# Editing a nanobody against a barnacle zinc-binding domain protein

The nanobody covers a surface made mostly of loops, where cysteines, prolines and a glycine lie beside acidic side chains, with a helix at one edge. This surface belongs to the reverse transcriptase zinc-binding domain-containing protein of Amphibalanus amphitrite.

Target sequence: MVDARTTAFHPHPAPTPGHNDLSRWEACTLSQLRTGASPLTRDVVHRLGLAADATCPACGEPDSAAHLLTECPAYEAARRRRWGLDPSLGDVLGGPATLVVDYIRAVGRVDPPIDPPVPPSP

Starting nanobody: QVQLVESGGGLVQAGGSLRLSCAASGFTDDNYNWHWYRQAPGKEREWVAAIRYHGGRTHYADSVKGRFTISRDNAKNTVYLQMNSLKPEDTAVYYCNVRYYDDDRLRDSYWGQGTQVTVSS

In silico complex, binder last:
């Protein structure tokens, strides 16, 4: 295949659903959530040794992509506004990508939940 | 059988205080997280607060942060919700909920029957 920069070919890449509407950070975050590798969830940062436990910083339950996107009771109103009552993980991740990213920003889960430095003992 | 009994609800004037209790029996280990929920008439159930058994770490909904305190008495196997600076919008049936996890998977969820809290203006 000849380099497209040197020819009159008209390559027609398949449309990428939703990618044109996402920043690089948003696309990476969504891909990581889909694979369970997002550092926005405490189970991942715990596995990396950057947190003492894998519990959700908002509600204290075990944290995961599934918890963040479908289970956390602290974020229930934000999910309800976007997907209604009790969406499945498949409904959330199989639906509009921009809706997932908007949810993540609305609930403030935009930074890895790493433990703060241990304070000096009293 | 796991049983949860809430108590301490009642009628209170705005600005007042109440302490709810959730007494538990039938637990076989201590891998439980405790929650309070509430439901006002015609509204959906709302999460209020949580306390982990280990370490006693607490979490609160924004609407109650600074006014409500969840705590635990391990000797009595009882969890409390101290509610201060009560507002009429705090009027609801309050439910105790216990969640049991096995290897990070939710295995069981237990609910009490609820206790009515009414805050008059």
């Amino acid at each position: 295949m000849v380099d497209a920069r040197t020819t009159a070919f008209h390559p027609h890449p398949a449309p990428t659903p939703g990618h044109n509407d996402l920043s690089r950070w948003e696309a990476c975050t969504l891909s990581q959530l889909r694979t369970g590798a997002s550092p926005l969830t405490r189970d991942v940062v715990h596995r990396l040794g950057l947190a003492a436990d894998a519990t959700c910083p908002a509600c204290g339950e075990p944290d995961s992509a599934a918890h963040l996107l479908t289970e956390c009771p602290a974020y229930e109103a934000a999910r309800r506004r976007r997907w209604g009552l009790d969406p499945s993980l498949g409904d959330v991740l199989g639906g509009p990508a921009t809706l997932v990213v908007d949810y993540i920003r609305a609930v403030g889960r935009v930074d890895p939940p790493i433990d703060p430095p241990v304070p000096p003992s009293p | 059988q796991v049983q949860l009994v809430e108590s301490g609800g009642g009628l209170v004037q705005a600005g007042g205080s109440l302490r709810l209790s959730c007494a538990a029996s039938g637990f076989t280990d201590d891998n439980y997280n405790w929650h309070w929920y509430r439901q006002a008439p015609g509204k959906e159930r709302e999460w209020v607060a949580a306390i982990r058994y280990h370490g006693g770490r607490t979490h609160y909904a924004d609407s109650v942060k600074g006014r409500f305190t969840i705590s635990r008495d391990n000797a009595k196997n009882t969890v409390y919700l101290q509610m201060n600076s009560l507002k009429p919008e705090d009027t609801a049936v309050y439910y105790c909920n216990v969640r049991y996890y096995d290897d990070d998977r939710l295995r069981d969820s237990y609910w009490g029957q609820g206790t009515q809290v009414t805050v008059s203006s």

Numbering is sequential along each chain and follows no antibody scheme. All structures and outcomes are computed rather than measured, reflecting how a prediction model rates each variant's interface.

At the start, the binder's Asn33 and His35 (binding loop CDR1) and Tyr101 (CDR3) hydrogen-bond to target Glu61. In CDR2, Arg52 and Arg57 form salt bridges with target Asp53. Each variant is compared with its parent, the best design so far, and all edits are in the binder.

## Asparagine 33 to glutamate, arginine 52 to glutamine, tyrosine 101 to histidine, aspartate 104 to histidine

What comes of editing all three loops? The variant ranks far worse and has no reliable placement. Glu33 would put a negative charge beside target Glu61, and Gln52 cannot keep the salt bridge to target Asp53, so both may contribute.

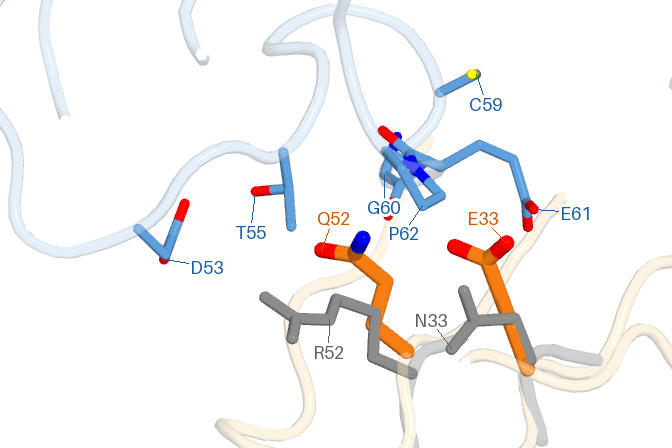
Arginine 52 to glutamine and asparagine 33 to glutamate, overlaid on the parent's pose near target Asp53 and Glu61, with old side chains gray, new ones orange and target residues blue. Dashes in these pictures mark polar contacts in a single prediction; a bond that most other predictions lack is treated as absent in the text.

## Histidine 35 to lysine, alanine 50 to valine

Do added charge and bulk help? They are predicted to diminish binding sharply, and the pose is uncertain. Lysine may miss His35's hydrogen bond to target Glu61, while valine may crowd target Cys59, which Ala50 in CDR2 only grazes.

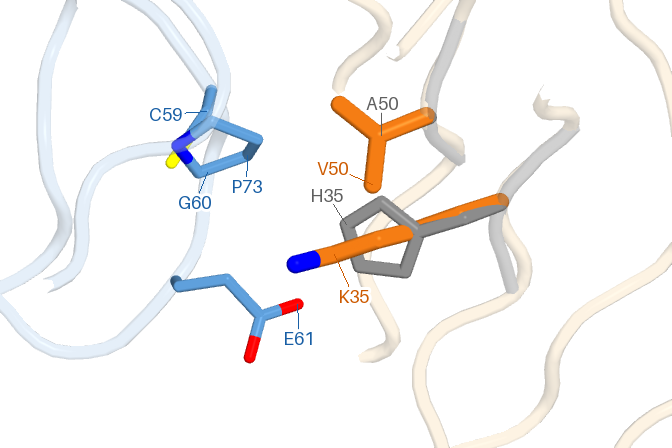
Histidine 35 to lysine and alanine 50 to valine, overlaid on the parent's pose near target Cys59 and Glu61.

## Asparagine 33 to lysine, histidine 35 to asparagine, arginine 52 to isoleucine, arginine 99 to asparagine

What if positive charge moves into CDR1? This variant ranks lower. No dependable pose emerges, but replacing two hydrogen-bond partners of target Glu61 is a plausible cost.

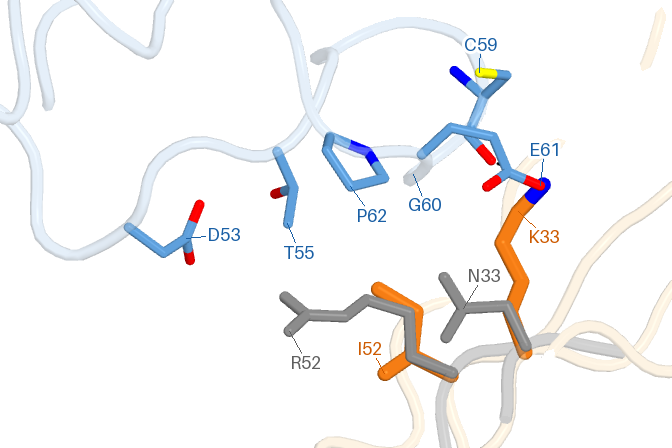
Asparagine 33 to lysine and arginine 52 to isoleucine, near target Asp53 and Glu61.

## Arginine 52 to histidine, arginine 57 to isoleucine

How does CDR2 fare with both arginines replaced? The result is a much poorer predicted binder, with no settled position. Neither replacement is likely to keep a salt bridge to target Asp53, though that need not be the cause.

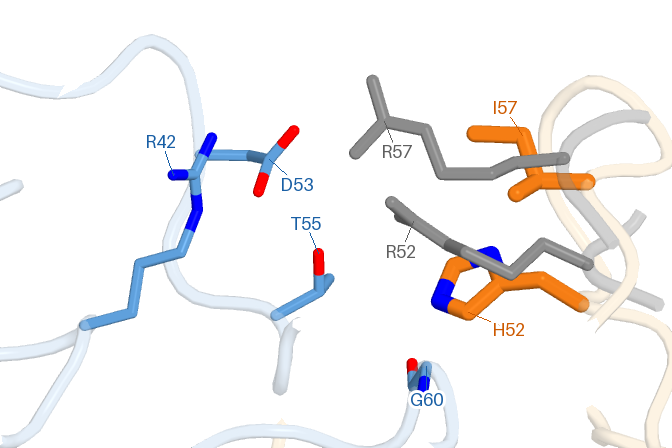
Arginine 52 to histidine and arginine 57 to isoleucine, near target Arg42 and Asp53.

## Asparagine 33 to arginine, tyrosine 101 to methionine

Do flexible side chains suit these positions? The pair ranks far lower and cannot be placed with confidence. Methionine lacks the hydroxyl that bonds to target Glu61 and the ring that rests against target Pro62, which may explain the drop.

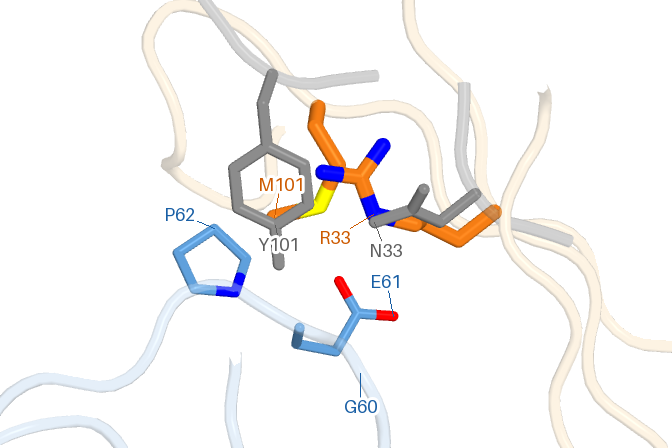
Asparagine 33 to arginine and tyrosine 101 to methionine, near target Glu61 and Pro62.

## Aspartate 30 to asparagine, arginine 52 to lysine

What do two conservative edits do? They are predicted to destabilize the complex, leaving its geometry unclear. Asp30 in CDR1 has no lasting target contact, so perhaps lysine imitates Arg52 poorly against target Asp53 and Thr55.

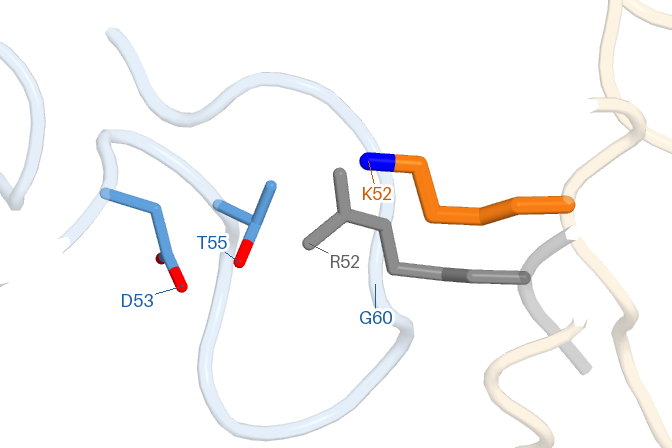
Arginine 52 to lysine, near target Asp53 and Thr55.

## Histidine 35 to isoleucine, aspartate 104 to valine

Are nonpolar side chains welcome here? The variant ranks worse, without a trustworthy pose. Asp104 in CDR3 only brushes target Pro62, so losing His35's hydrogen bond to target Glu61 seems the likelier cause.

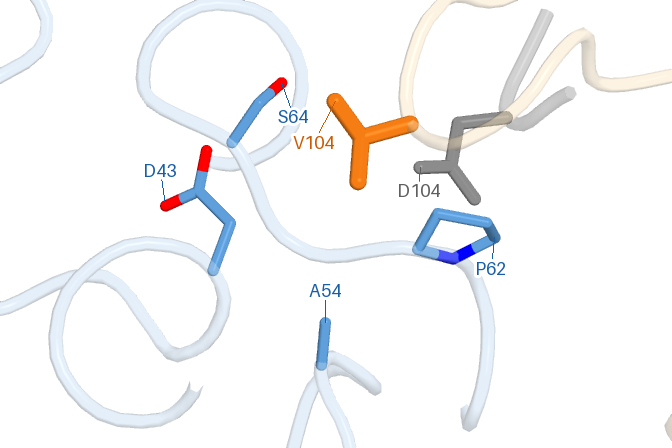
Aspartate 104 to valine, near target Pro62 and Ser64.

## Arginine 52 to tyrosine, arginine 57 to histidine, arginine 99 to serine, aspartate 104 to valine

What follows from replacing four charged residues? The design ranks far worse, and its contacts are unresolved. Removing three arginines may weaken attraction to the surface around target Asp53 and Glu61.

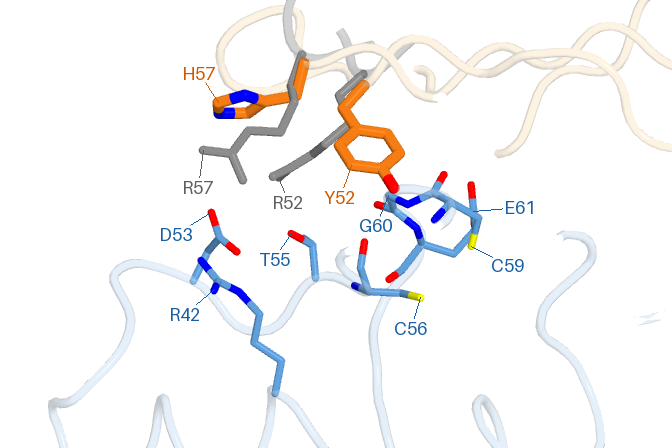
Arginine 52 to tyrosine and arginine 57 to histidine, overlaid on the parent's pose near target Arg42 and Asp53.

## Aspartate 30 to asparagine, tryptophan 34 to alanine, arginine 52 to isoleucine, serine 109 to threonine

How does this scattered set fare? It is predicted to boost binding, and all four edits pass into the new parent. Ile52 lies against target Gly60, replacing Arg52's contacts with target Asp53 and Thr55. Binder Arg57 also no longer sits close to the like charge of target Arg42.

Glycine leaves its backbone exposed, which may suit a nonpolar neighbor. Positions 30, 34 and 109 make no steady target contact but could reshape the loops, so no single edit earns the credit.

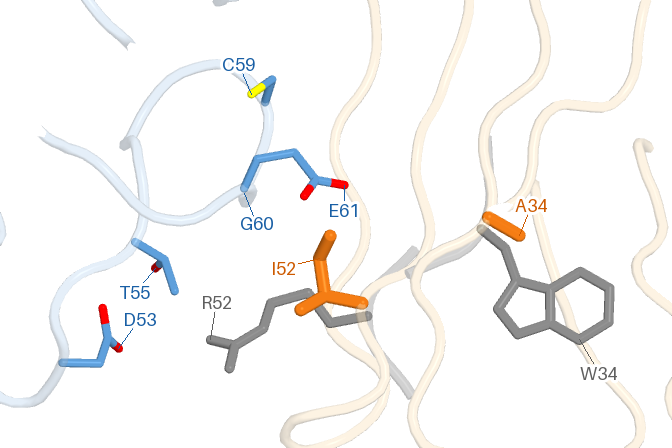
Arginine 52 to isoleucine and tryptophan 34 to alanine, with target Asp53 and Gly60.

## Asparagine 33 to arginine, isoleucine 52 to glycine, arginine 99 to threonine, tyrosine 101 to methionine

How does the new parent respond to these edits? The variant ranks far lower and finds no clear pose. Glycine has no side chain to cover target Gly60, and two partners of target Glu61 change, so both contact points probably suffer.

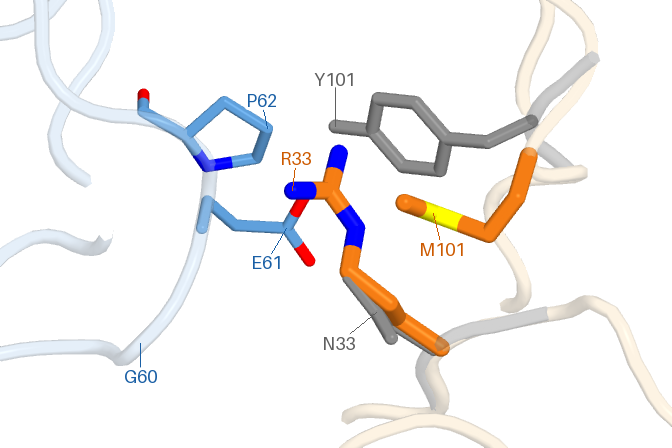
Asparagine 33 to arginine and tyrosine 101 to methionine, overlaid on the parent's pose near target Glu61 and Pro62.

## Asparagine 33 to methionine, alanine 50 to proline, isoleucine 52 to leucine, arginine 99 to leucine

Does a more hydrophobic face suit the site? It makes a far poorer predicted binder, of uncertain placement. Methionine gives up Asn33's hydrogen bond to target Glu61, and proline may distort the start of CDR2.

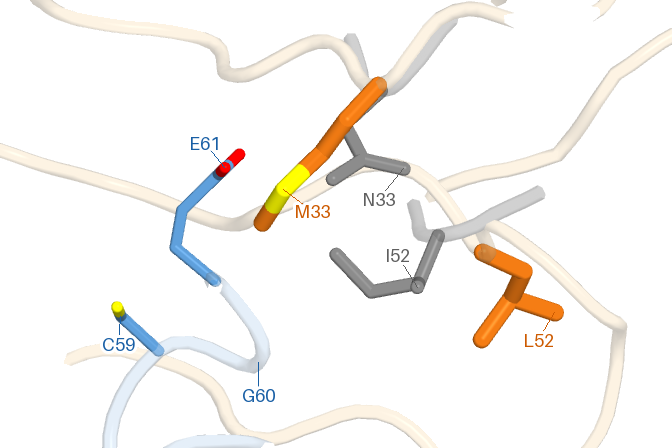
Asparagine 33 to methionine and isoleucine 52 to leucine, overlaid on the parent's pose near target Gly60 and Glu61.

## Histidine 59 to methionine, arginine 99 to lysine

What difference does this pair make? The ranking is essentially unchanged, and the parent stays. Met59 in CDR2 covers target Ala58, Cys59 and Gly60 as histidine does, suggesting that the ring is dispensable. Lys99, like Arg99, only skims target Glu61.

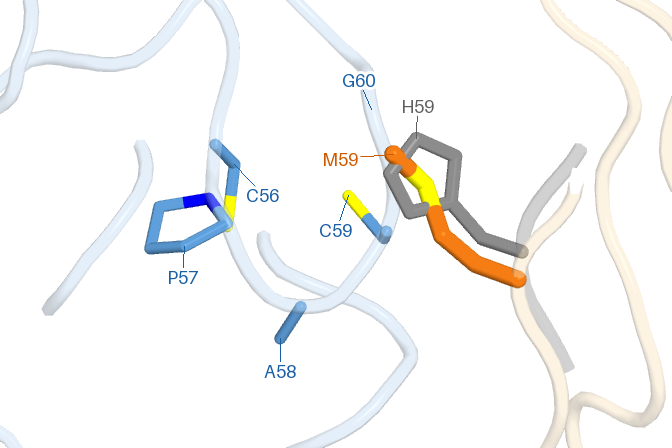
Histidine 59 to methionine, near target Ala58, Cys59 and Gly60.

## Isoleucine 52 to methionine, arginine 57 to proline

What happens when CDR2 becomes less polar? The edits are predicted to stabilize the complex, and both are carried forward. Met52 keeps the contact with target Gly60, while binder Pro57 gives up the salt bridge to target Asp53 and gains no steady partner.

These local contacts do not explain the gain. Proline may stiffen the loop in a useful shape. Elsewhere in this new parent, binder Arg99 forms a salt bridge with target Glu61.

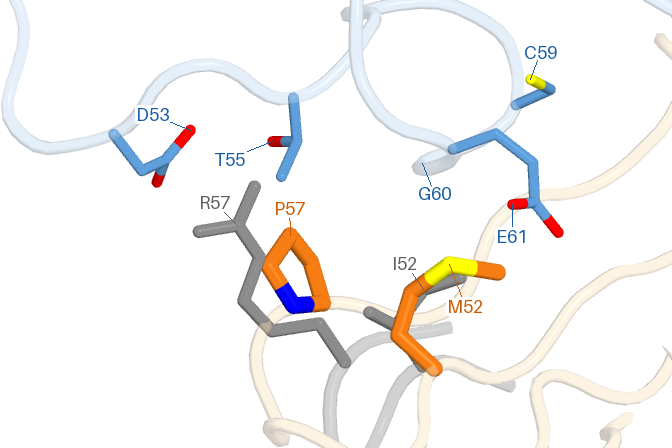
Isoleucine 52 to methionine and arginine 57 to proline, with target Asp53 and Gly60.

## Histidine 35 to asparagine, alanine 50 to valine, arginine 99 to leucine, tyrosine 101 to glutamine

Can amides and branched side chains serve here? The variant ranks far worse, with no convincing pose. Leucine cannot form Arg99's salt bridge, and the shorter amides may fail to reach target Glu61.

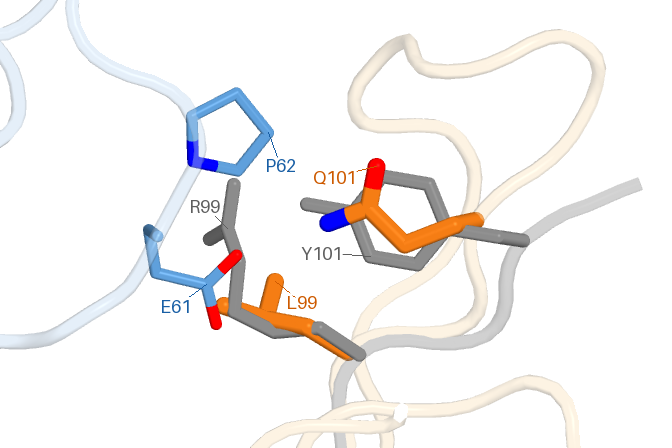
Tyrosine 101 to glutamine and arginine 99 to leucine, overlaid on the parent's pose near target Glu61 and Pro62.

## Asparagine 30 to aspartate, methionine 52 to serine, leucine 106 to tyrosine, threonine 109 to serine

What do two reversions and two new residues bring? Together they are predicted to diminish binding. Ser52 scarcely reaches target Gly60, and framework Arg45 loses the parent's salt bridge to target Glu76. Both losses may matter, since the other edited positions have no steady target contact before or after.

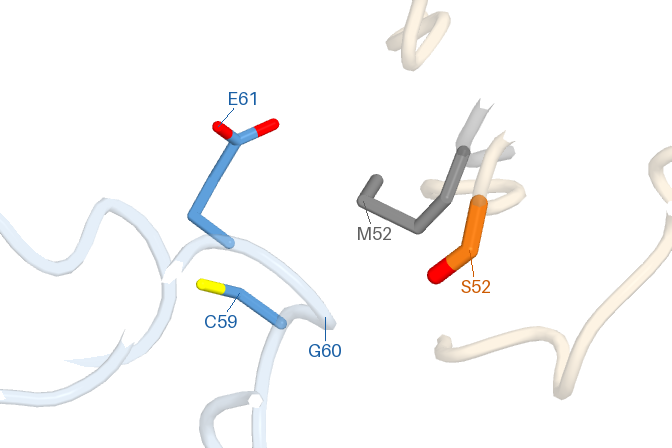
Methionine 52 to serine, near target Gly60.

## Asparagine 33 to arginine, tyrosine 101 to leucine

How does arginine fare alongside leucine? The design ranks much lower. Arg33 trades a hydrogen bond for a salt bridge with target Glu61, but Leu101 loses tyrosine's hold on target Glu61 and Pro62. The new charge pair apparently cannot compensate.

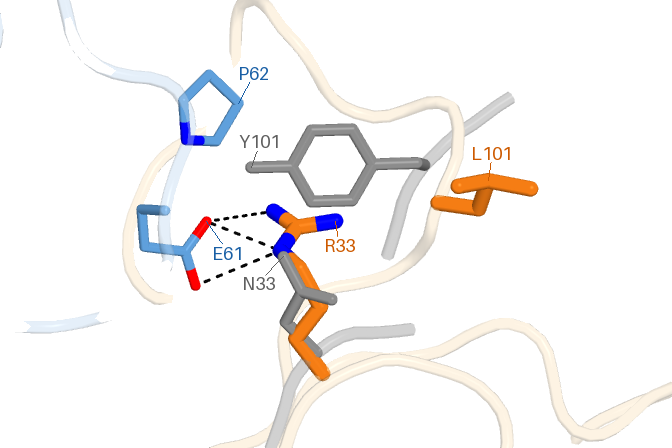
Asparagine 33 to arginine and tyrosine 101 to leucine, with target Glu61 and Pro62.

## Methionine 52 to tyrosine, arginine 99 to lysine, tyrosine 101 to tryptophan, threonine 109 to serine

What does extra aromatic bulk do? This set is predicted to destabilize the complex greatly, and its pose is unreliable. Tryptophan lacks the hydroxyl that Tyr101 offers target Glu61, and Tyr52 may fit poorly against target Gly60.

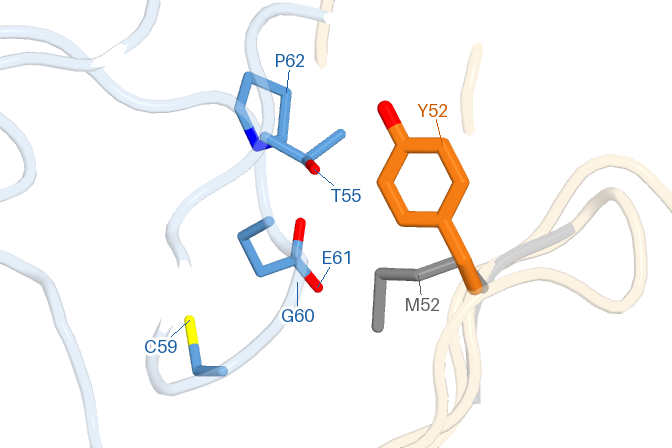
Methionine 52 to tyrosine, overlaid on the parent's pose near target Gly60 and Glu61.

## Methionine 52 to isoleucine, histidine 54 to lysine

Do these CDR2 edits shift the ranking? The variant ranks about level with the parent, which is retained. Ile52 meets target Gly60 as methionine does, and neither residue at 54 holds a target contact. This hints that Pro57 matters more than Met52 in their joint gain.

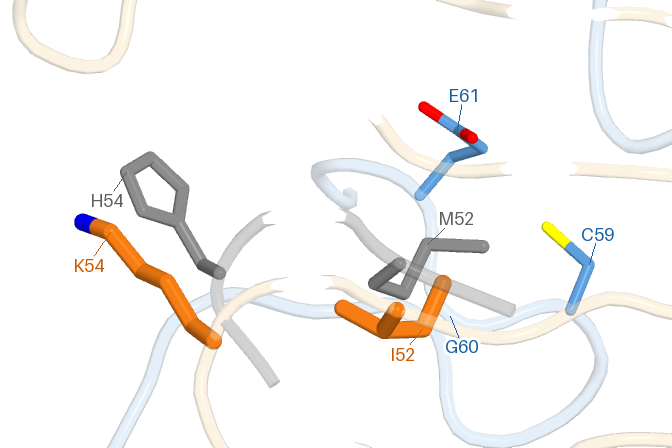
Methionine 52 to isoleucine and histidine 54 to lysine, with target Gly60.

## What this target wants from a binder

The best design combines aspartate 30 to asparagine, tryptophan 34 to alanine, arginine 52 to methionine, arginine 57 to proline and serine 109 to threonine. It ranks far better than the start, and its interface is predicted with moderate confidence.

Final nanobody: QVQLVESGGGLVQAGGSLRLSCAASGFTDNNYNAHWYRQAPGKEREWVAAIMYHGGPTHYADSVKGRFTISRDNAKNTVYLQMNSLKPEDTAVYYCNVRYYDDDRLRDTYWGQGTQVTVSS

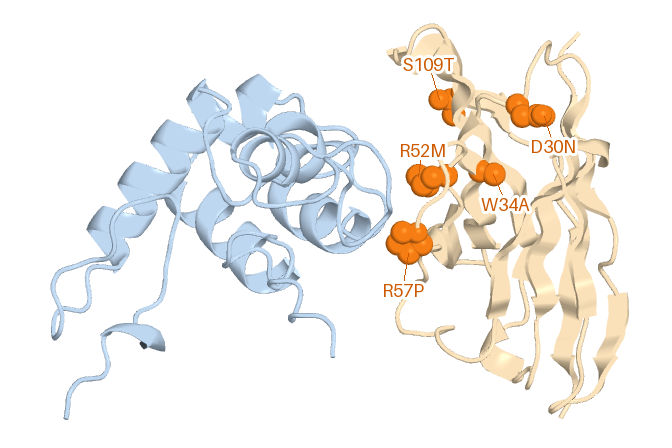
The final complex, with the target pale blue, the binder pale orange and side chains that differ from the start as orange spheres.

The predictions favor a polar cluster around target Glu61: hydrogen bonds from binder Asn33, His35 and Tyr101, plus a salt bridge from Arg99. Tyr101 also rests against target Pro62. In CDR2, they favor methionine or isoleucine at 52 against target Gly60, together with proline at 57. Histidine or methionine at 59 covers target Ala58 through Gly60.

The unedited framework supplies the rest. Trp47 lies against target Cys59, Pro73 and Ala74, and Tyr37 against target Pro73. Glu44 and Arg45 pair with target Arg80 and Glu76, respectively.

The predictions argue against replacing binder Asn33, His35 or Tyr101, even with a positive charge, and against enlarging Ala50 or putting a very small residue at 52. Because every variant combines edits, these preferences for individual positions remain inferences.